The target was 6-carboxy-5,6,7,8-tetrahydropterin synthase from Chlorobiales. The site consisted mostly of loops, with a few residues from helices and a strand, and the binder was an antibody Fv. All structures and binding outcomes described here were computed, and none was measured.

Target sequence: MRKEPVKTELCLKFEFCASHSLSVREEPHEHLWRVSVSLSGEIQHGMIVNLPDVRQAFEAVLAPLRHSFLNENPILPSDAQATPTCETLSAFLFNAFDECLTKAFKPQNPTVQLGSVEVAICEPTGFEWGSVKRTRA

Starting design: VH: EVQLQQSGAELARPGASVKLSCKASGYTFNYYSIQWVKQRPGQGLEWIGAIFLSNDITRYIQNFKGKATLTADKSSSTAYMQLSSLASEDSAVYYCARKRFIGNGLVLAYWGQGTSVTVSS VL: DIVMTQSPASLSMAIGEKVTIRCITSTDVGSRLNWYQQKPGEPPKLLISEENYLVPGVPSRFSSSGYGTDFVFTIENMLSEDVADYYCLQSKDTISTFGGGTKLEIK

This is the structural model for those sequences.
């Protein structure tokens, strides 16, 4: 017999390199950025969403950030451009991924919901300095 | 030292096109946008647009869509603005500019010397 | 595009007087407003950056205040070297707009 209710989360992980500067420095510094995303929803046909499809859609959101100088990246809102940090990037990505889910995946599974987005800042070698997780309340 | 060196004065006929240049030095060209500003004689400053060199995106104020085209040559650290279908109202000084960190903002603070464009019949 | 209303368009002041210039934006720009001085034949010079931040090296008689849609630029004790044109610029998003400018002259 199927047990109800059961919470199921789909977790997705991404990395990208991009440069930023804070007000104390003139020269951009490159960082590795890690993005962790959680989704929830009812399982339909063995899936919450098609994993390759959602990865490709979220990758399209991240593509304009790759190898860019975040302080001069016009896809970011002004607060993220002014201070491109884990906080401002997680806020931007939460909204962008949520919009992406709504347009592309909720028509097939109306129960799918973005749970959280976590952005970590790392050295190019992968050492993680810190992270911010933005969660739906 | 950041410098923006603009091309020399242009004299053009109505209906022609001109291409203005802005050569950047003293910094890594591909990181920073180059922004362009118009000033007619005795008139105020008018923001035209920006080219964001890290991802090759351009932005224009509505009045300059179709009039100005922003490009760059990254190998020569030079930004360009082409003005098409020139008319008398295009006679102006045109500046290129770059942002600088000042306080908590990244704001326009490095300016070229300006290029004068004169359109006469 | 955000519309900027700068007033007055021109102003004649005696040395030592207080200069007040106002800039009103059509949309809330938060603290993303800058003030420039321009003298004849020269490019603009930034005096005050975002968050009413006085640029280092600019005399303390220059200041600004405001947030959102209503901004004020002030020169205390005008000097002859302050004769210039003054502009506000909003930089909230990737598209910026200038105010119409204020021509400041000695009376």
């Amino acid at each position: 017999m199927r047990k109800e209710p059961v919470k199921t989360e789909l977790c997705l992980k991404f990395e990208f390199c991009a440069s930023h500067s804070l007000s104390v420095r003139e020269e951009p510094h490159e960082h590795l950025w890690r993005v962790s995303v959680s989704l929830s929803g009812e399982i339909q046909h063995g899936m919450i969403v098609n994993l390759p499809d959602v990865r490709q859609a979220f990758e399209a959101v991240l593509a304009p950030l790759r190898h860019s100088f975040l302080n001069e990246n016009p896809i970011l809102p002004s607060d993220a451009q002014a201070t491109p940090t884990c906080e401002t990037l997680s806020a931007f990505l939460f909204n962008a991924f949520d919009e992406c889910l709504t347009k592309a995946f909720k028509p097939q599974n109306p129960t799918v919901q973005l749970g959280s987005v976590e952005v970590a800042i790392c050295e190019p070698t992968g050492f993680e300095w810190g992270s911010v997780k933005r969660t739906r309340a | 030292e950041v410098q923006l060196q603009q091309s020399g004065a242009e004299l053009a006929r109505p209906g022609a096109s001109v291409k203005l240049s802005c050569k950047a030095s003293g910094y890594t060209f591909n990181y920073y946008s180059i922004q362009w500003v118009k000033q007619r004689p005795g008139q105020g400053l008018e923001w035209i647009g920006a080219i964001f060199l890290s991802n090759d995106i351009t932005r224009y104020i509505q009045n300059f869509k179709g009039k100005a085209t922003l490009t760059a040559d990254k190998s020569s650290s030079t930004a360009y603005m082409q003005l098409s279908s020139l008319a008398s109202e295009d006679s102006a000084v045109y500046y290129c500019a770059r942002k600088r960190f000042i306080g908590n903002g990244l704001v326009l603070a490095y300016w070229g010397q300006g290029t004068s464009v004169t359109v006469s019949s | 595009d955000i519309v900027m209303t700068q007033s007055p368009a021109s102003l004649s002041m005696a040395i030592g007087e207080k200069v007040t210039i106002r800039c009103i934006t059509s949309t809330d720009v938060g603290s993303r407003l800058n003030w420039y001085q321009q003298k004849p034949g020269e490019p603009p010079k930034l005096l005050i950056s975002e968050e009413n931040y006085l640029v280092p090296g600019v005399p303390s008689r220059f200041s600004s205040s405001g947030y959102g849609t209503d901004f004020v630029f002030t020169i205390e004790n005008m000097l002859s070297e302050d004769v210039a044109d003054y502009y506000c610029l909003q930089s909230k998003d990737t598209i910026s707009t200038f105010g119409g400018g204020t021509k400041l002259e000695i009376k």

Residues are numbered sequentially along each chain. In the starting model, heavy-chain Y32, S33, F52 and L106 gathered around target E72. Heavy-chain Y31 lay against target P28 and F69, while heavy-chain F52 and I57 and light-chain T94 met target P74. This design was the initial running best, and each mutant was made from the running best of the time.

## Mutant 1: heavy-chain S33P and Y110R

For heavy-chain S33P with Y110R, predicted binding deteriorated sharply relative to the running best. In CDR-H1, S33 had hydrogen-bonded to target E72 through its backbone and hydroxyl, whereas Y110 in CDR-H3 had only grazed target E26. The mutant could not be placed reliably on the target. Proline lacks a backbone NH and a hydroxyl, making it a plausible cause, but the mutations were not separated.

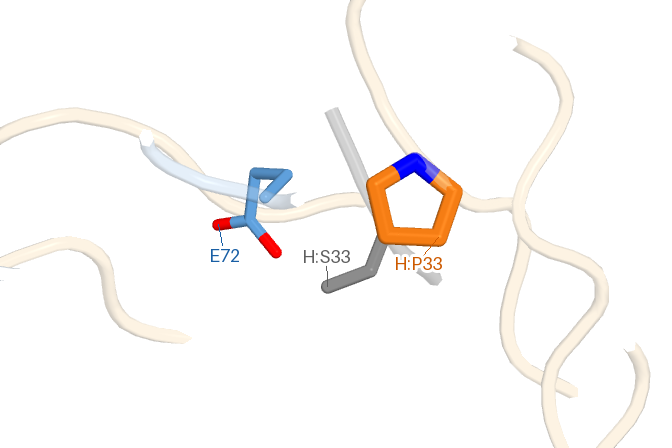
Heavy-chain S33P beside target E72, with the old side chain gray, the new one orange and the target blue. In every panel, a dashed line is a polar contact in that particular model; the text counts only contacts that most of the models share.

## Mutant 2: heavy-chain K99R

Heavy-chain K99R was predicted to be an improvement. The CDR-H3 lysine had scarcely reached target E72. Arginine formed a salt bridge with it and hydrogen-bonded to target Q81 and the backbone of target N71, although heavy-chain L106 lost its packing against E72. Since the charge was unchanged, the gain probably came from the longer reach and multiple donors of the guanidinium group. This mutant became the running best.

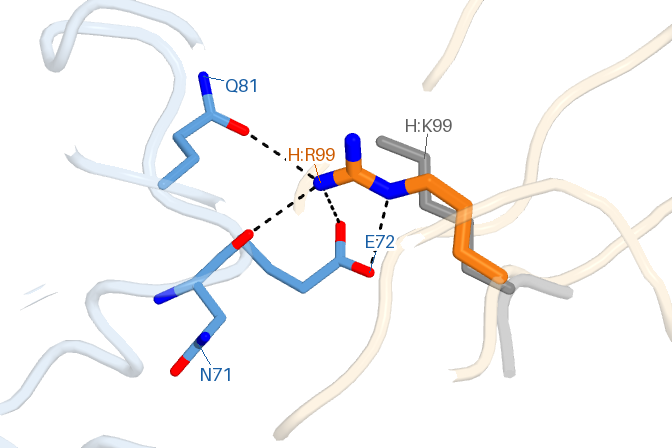
Heavy-chain K99R with target N71, E72 and Q81.

## Mutant 3: heavy-chain S33I and light-chain T94F

With heavy-chain S33I and light-chain T94F installed, the Fv was predicted to be a far inferior binder. Isoleucine removed the hydroxyl that had bonded to target E72, and phenylalanine put a large ring where the CDR-L3 threonine had rested on target P74. No dependable bound structure emerged, and either mutation or both could have been responsible.

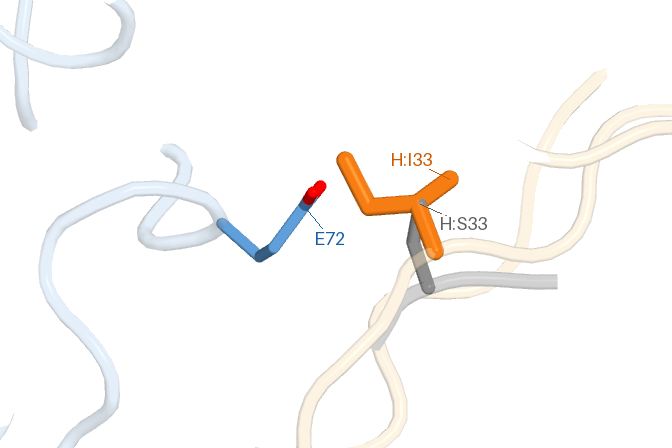
Heavy-chain S33I with target E72.

## Mutant 4: heavy-chain Y32I

For heavy-chain Y32I, computed binding deteriorated relative to the running best. The CDR-H1 tyrosine had lain against target F69 and E72. Isoleucine kept F69 but exchanged E72 for target P28, suggesting that a short, branched side chain could not span the same surface as the aromatic ring.

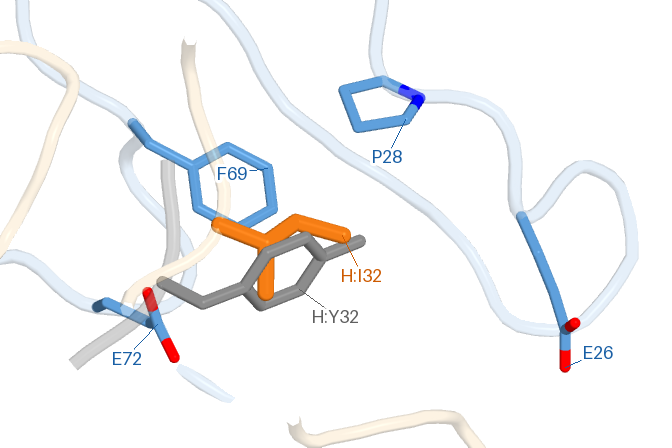
Heavy-chain Y32I with target E26, P28, F69 and E72.

## Mutant 5: heavy-chain Y31W

Heavy-chain Y31W was predicted to be a major setback. In CDR-H1, tryptophan preserved the tyrosine's packing against target P28 and F69 and also reached target S19, while light-chain K92 gained a backbone-to-backbone hydrogen bond with target S78. These contacts did not explain the decline.

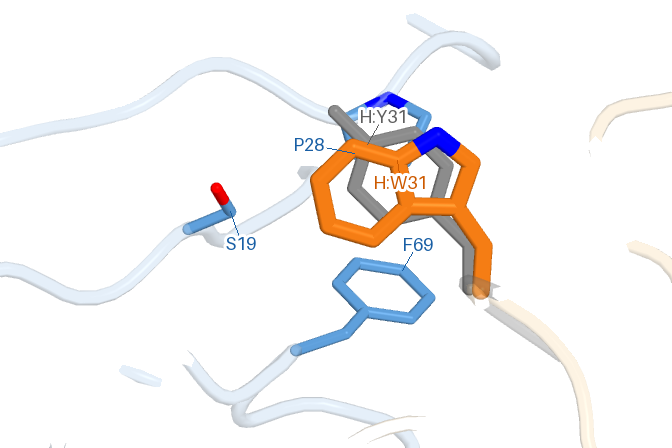
Heavy-chain Y31W with target S19, P28 and F69.

## Mutant 6: heavy-chain F101V

With heavy-chain F101V installed, the Fv was expected to be an inferior binder. The CDR-H3 phenylalanine had spread across target S21, L22, S23 and E26, whereas valine merely brushed target A82. Valine was still hydrophobic, but apparently too small to cover this loop.

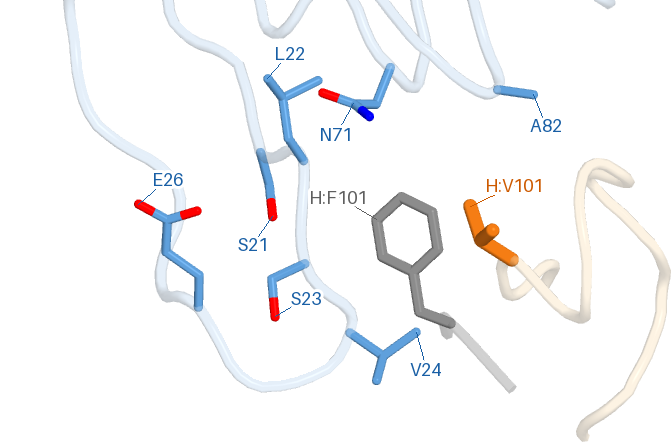
Heavy-chain F101V with target S21, L22, S23, E26 and A82.

## Mutant 7: heavy-chain S33T

For heavy-chain S33T, predicted binding fell far below that of the running best. Threonine retained the serine's backbone and side-chain hydrogen bonds to target E72, so the contacts offered no explanation. The added methyl group may have been hard to accommodate, an inference consistent with the earlier paired mutants carrying proline or isoleucine here.

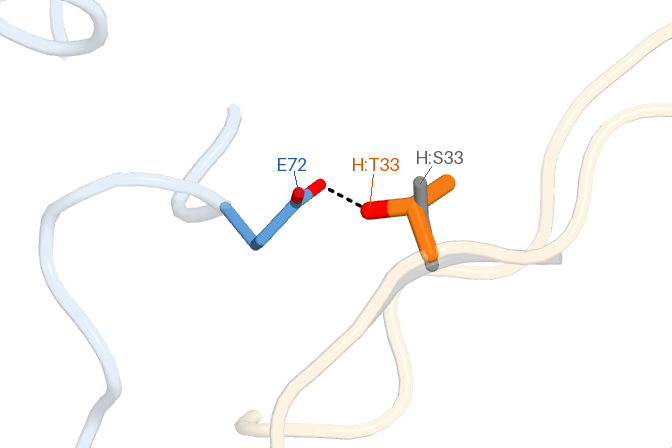
Heavy-chain S33T with target E72.

## Mutant 8: heavy-chain S54I

Heavy-chain S54I was computed to be a severe setback. The CDR-H2 serine had nestled against target S68 and F69 and hydrogen-bonded to the F69 backbone. The mutant's position on the target was too uncertain to interpret, but isoleucine's missing hydroxyl and greater bulk were both plausible causes.

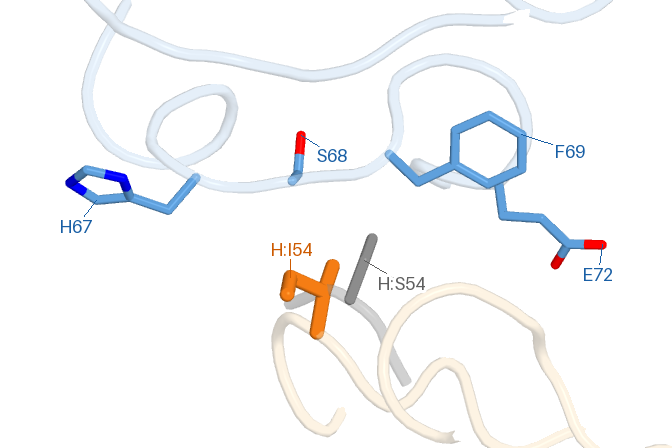
Heavy-chain S54I with target H67, S68, F69 and E72.

## Mutant 9: heavy-chain R99I

With heavy-chain R99I installed, the Fv was predicted to be a much poorer binder. No reliable complex was obtained. A hydrocarbon side chain could replace neither arginine's salt bridge to target E72 nor its hydrogen bonds to target N71 and Q81, and their loss probably accounted for the result.

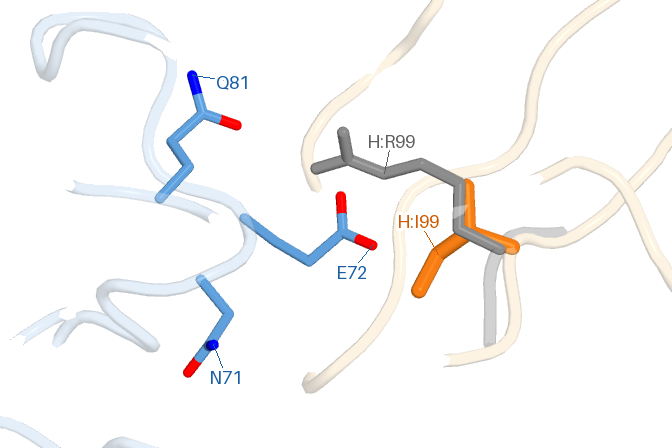
Heavy-chain R99I laid onto the earlier design's pose, with target N71, E72 and Q81.

## Mutant 10: heavy-chain S54V

For heavy-chain S54V, modelled binding deteriorated relative to the running best. Valine stayed against target S68 but gave up the packing and hydrogen bond to target F69. Heavy-chain R99 also lost its hydrogen bonds to target N71 and Q81, as did light-chain K92 to target S78. New contacts from heavy-chain Y31, N104 and L106 to target S19, S23 and E72, respectively, did not compensate. Together with the steeper decline for isoleucine, this suggested that both the hydroxyl and the small size of serine mattered.

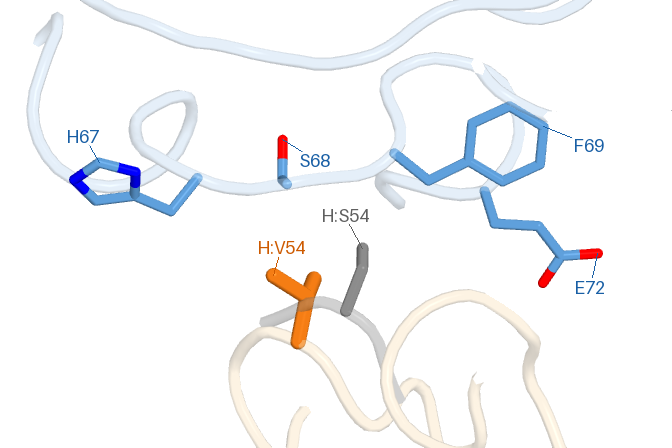
Heavy-chain S54V with target H67, S68, F69 and E72.

## Mutant 11: heavy-chain R99G and L106K

Heavy-chain R99G with L106K was predicted to be a large setback. Glycine removed the side chain that had engaged target N71, E72 and Q81, and lysine replaced a CDR-H3 leucine that had leaned on N71. The bound arrangement was left uncertain. Positive charge elsewhere in the loop evidently did not rescue the design, although neither mutation's share could be assigned.

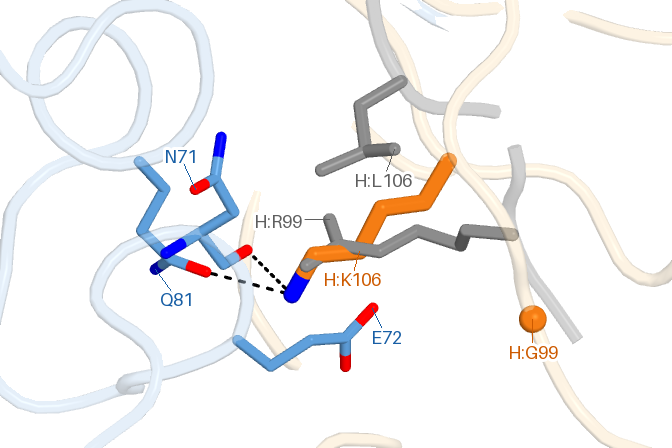
Heavy-chain R99G and L106K with target N71, E72 and Q81.

## Mutant 12: heavy-chain N55P and R99W

With heavy-chain N55P and R99W installed, the Fv was expected to bind far less well. Proline removed the CDR-H2 amide that had hydrogen-bonded to target N73, while tryptophan removed the charge paired with target E72. No trustworthy placement was found, and either loss could have contributed.

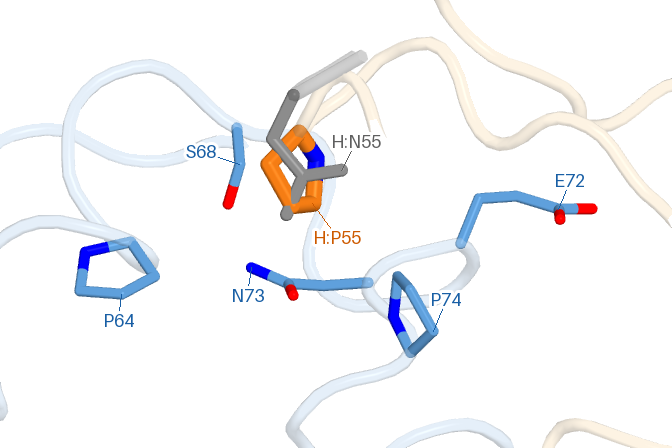
Heavy-chain N55P laid onto the earlier design's pose, with target P64, S68, E72, N73 and P74.

## Mutant 13: heavy-chain Y31F

For heavy-chain Y31F, predicted binding remained essentially unchanged from the running best. Phenylalanine covered target P28 and F69 as tyrosine had, and light-chain T94 gained a hydrogen bond to the backbone of target P74. The tyrosine hydroxyl therefore seemed dispensable, but the mutation was not carried forward.

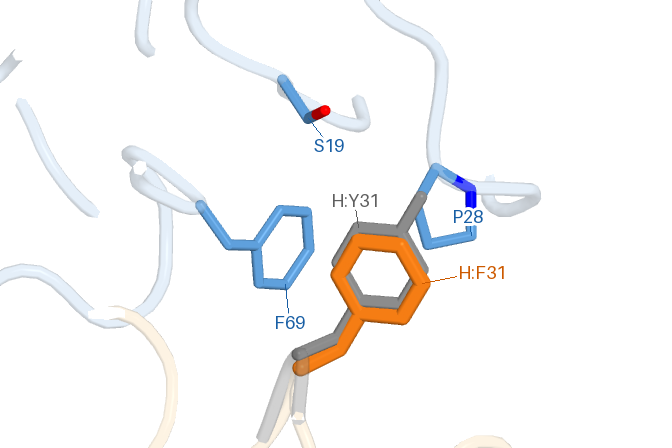
Heavy-chain Y31F with target S19, P28 and F69.

## Mutant 14: light-chain S91T and K92Y

Light-chain S91T with K92Y was predicted to be an improvement. In CDR-L3, position 91 still only skimmed target S78, and position 92 still bonded to S78 through its own backbone, an interaction that does not require a particular side chain. Heavy-chain F101 lost its packing against target S21. The contacts did not account for the gain, and neither mutation could be credited alone. Both were kept in the new running best.

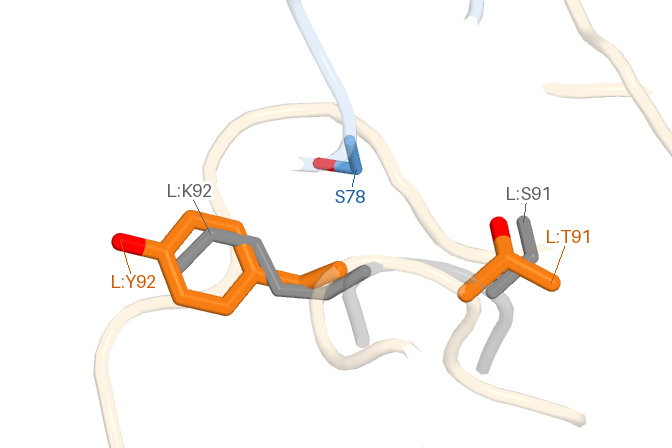
Light-chain S91T and K92Y with target S78.

## Mutant 15: light-chain T94G

With light-chain T94G installed, the Fv was computed to be a far inferior binder. Threonine had rested on target P74, whereas glycine made no persistent contact. Elsewhere, heavy-chain R100 lost a salt bridge to target E26, heavy-chain N104 lost a hydrogen bond to target S23, and heavy-chain F101 traded target E26 for V24. The threonine may thus have steadied the orientation of the whole Fv, either through packing or by keeping CDR-L3 less flexible.

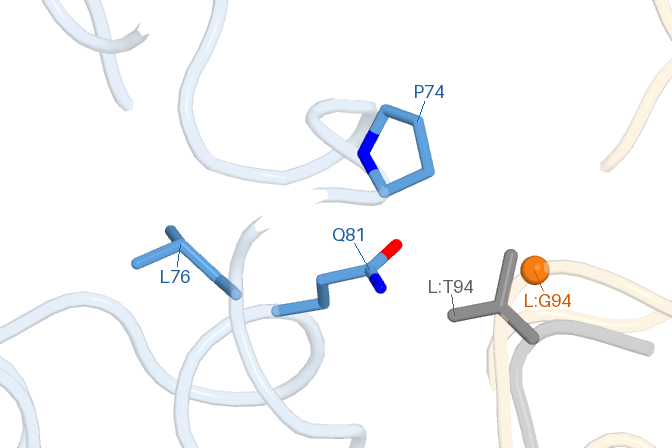
Light-chain T94G with target P74, L76 and Q81.

## The final design and the target's preferences

The best design overall carried heavy-chain K99R and light-chain S91T and K92Y. It was predicted to bind far better than the starting design, and its interface was modelled with moderate confidence.

Final design: VH: EVQLQQSGAELARPGASVKLSCKASGYTFNYYSIQWVKQRPGQGLEWIGAIFLSNDITRYIQNFKGKATLTADKSSSTAYMQLSSLASEDSAVYYCARRRFIGNGLVLAYWGQGTSVTVSS VL: DIVMTQSPASLSMAIGEKVTIRCITSTDVGSRLNWYQQKPGEPPKLLISEENYLVPGVPSRFSSSGYGTDFVFTIENMLSEDVADYYCLQTYDTISTFGGGTKLEIK

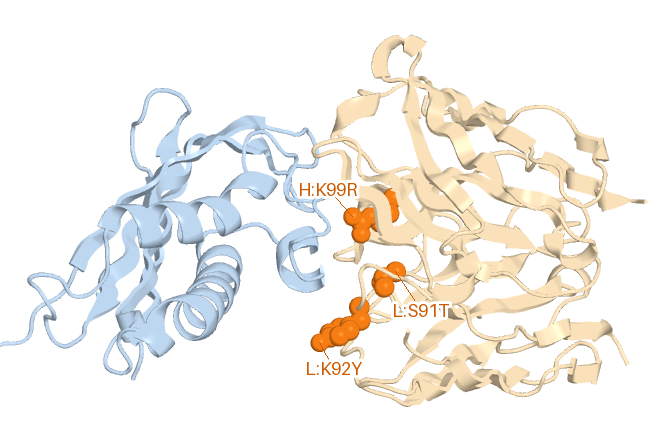
The final complex, with the target pale blue, the binder pale orange and the side chains that differ from the start as orange spheres.

The predictions favored a closely fitted polar setting for target E72, with arginine at heavy-chain 99 and serine at heavy-chain 33, and another small hydroxyl side chain, heavy-chain S54, against the backbone of target F69. Around this center they favored aromatic rings: tyrosine or phenylalanine at heavy-chain 31 over target P28 and F69, tyrosine at heavy-chain 32 across target F69 and E72, and phenylalanine at heavy-chain 101 along target L22, S23 and E26. They also favored light-chain T94 on target P74, and light-chain T91 and Y92, taken as a pair, beside target S78.

The predictions disfavored branched side chains at heavy-chain 33 and 54, loss of the charge at heavy-chain 99, smaller aliphatic residues at heavy-chain 32 and 101, tryptophan at heavy-chain 31 and glycine at light-chain 94. Keeping or adding contacts did not ensure better predicted binding, and side-chain size and shape appeared to matter alongside chemistry.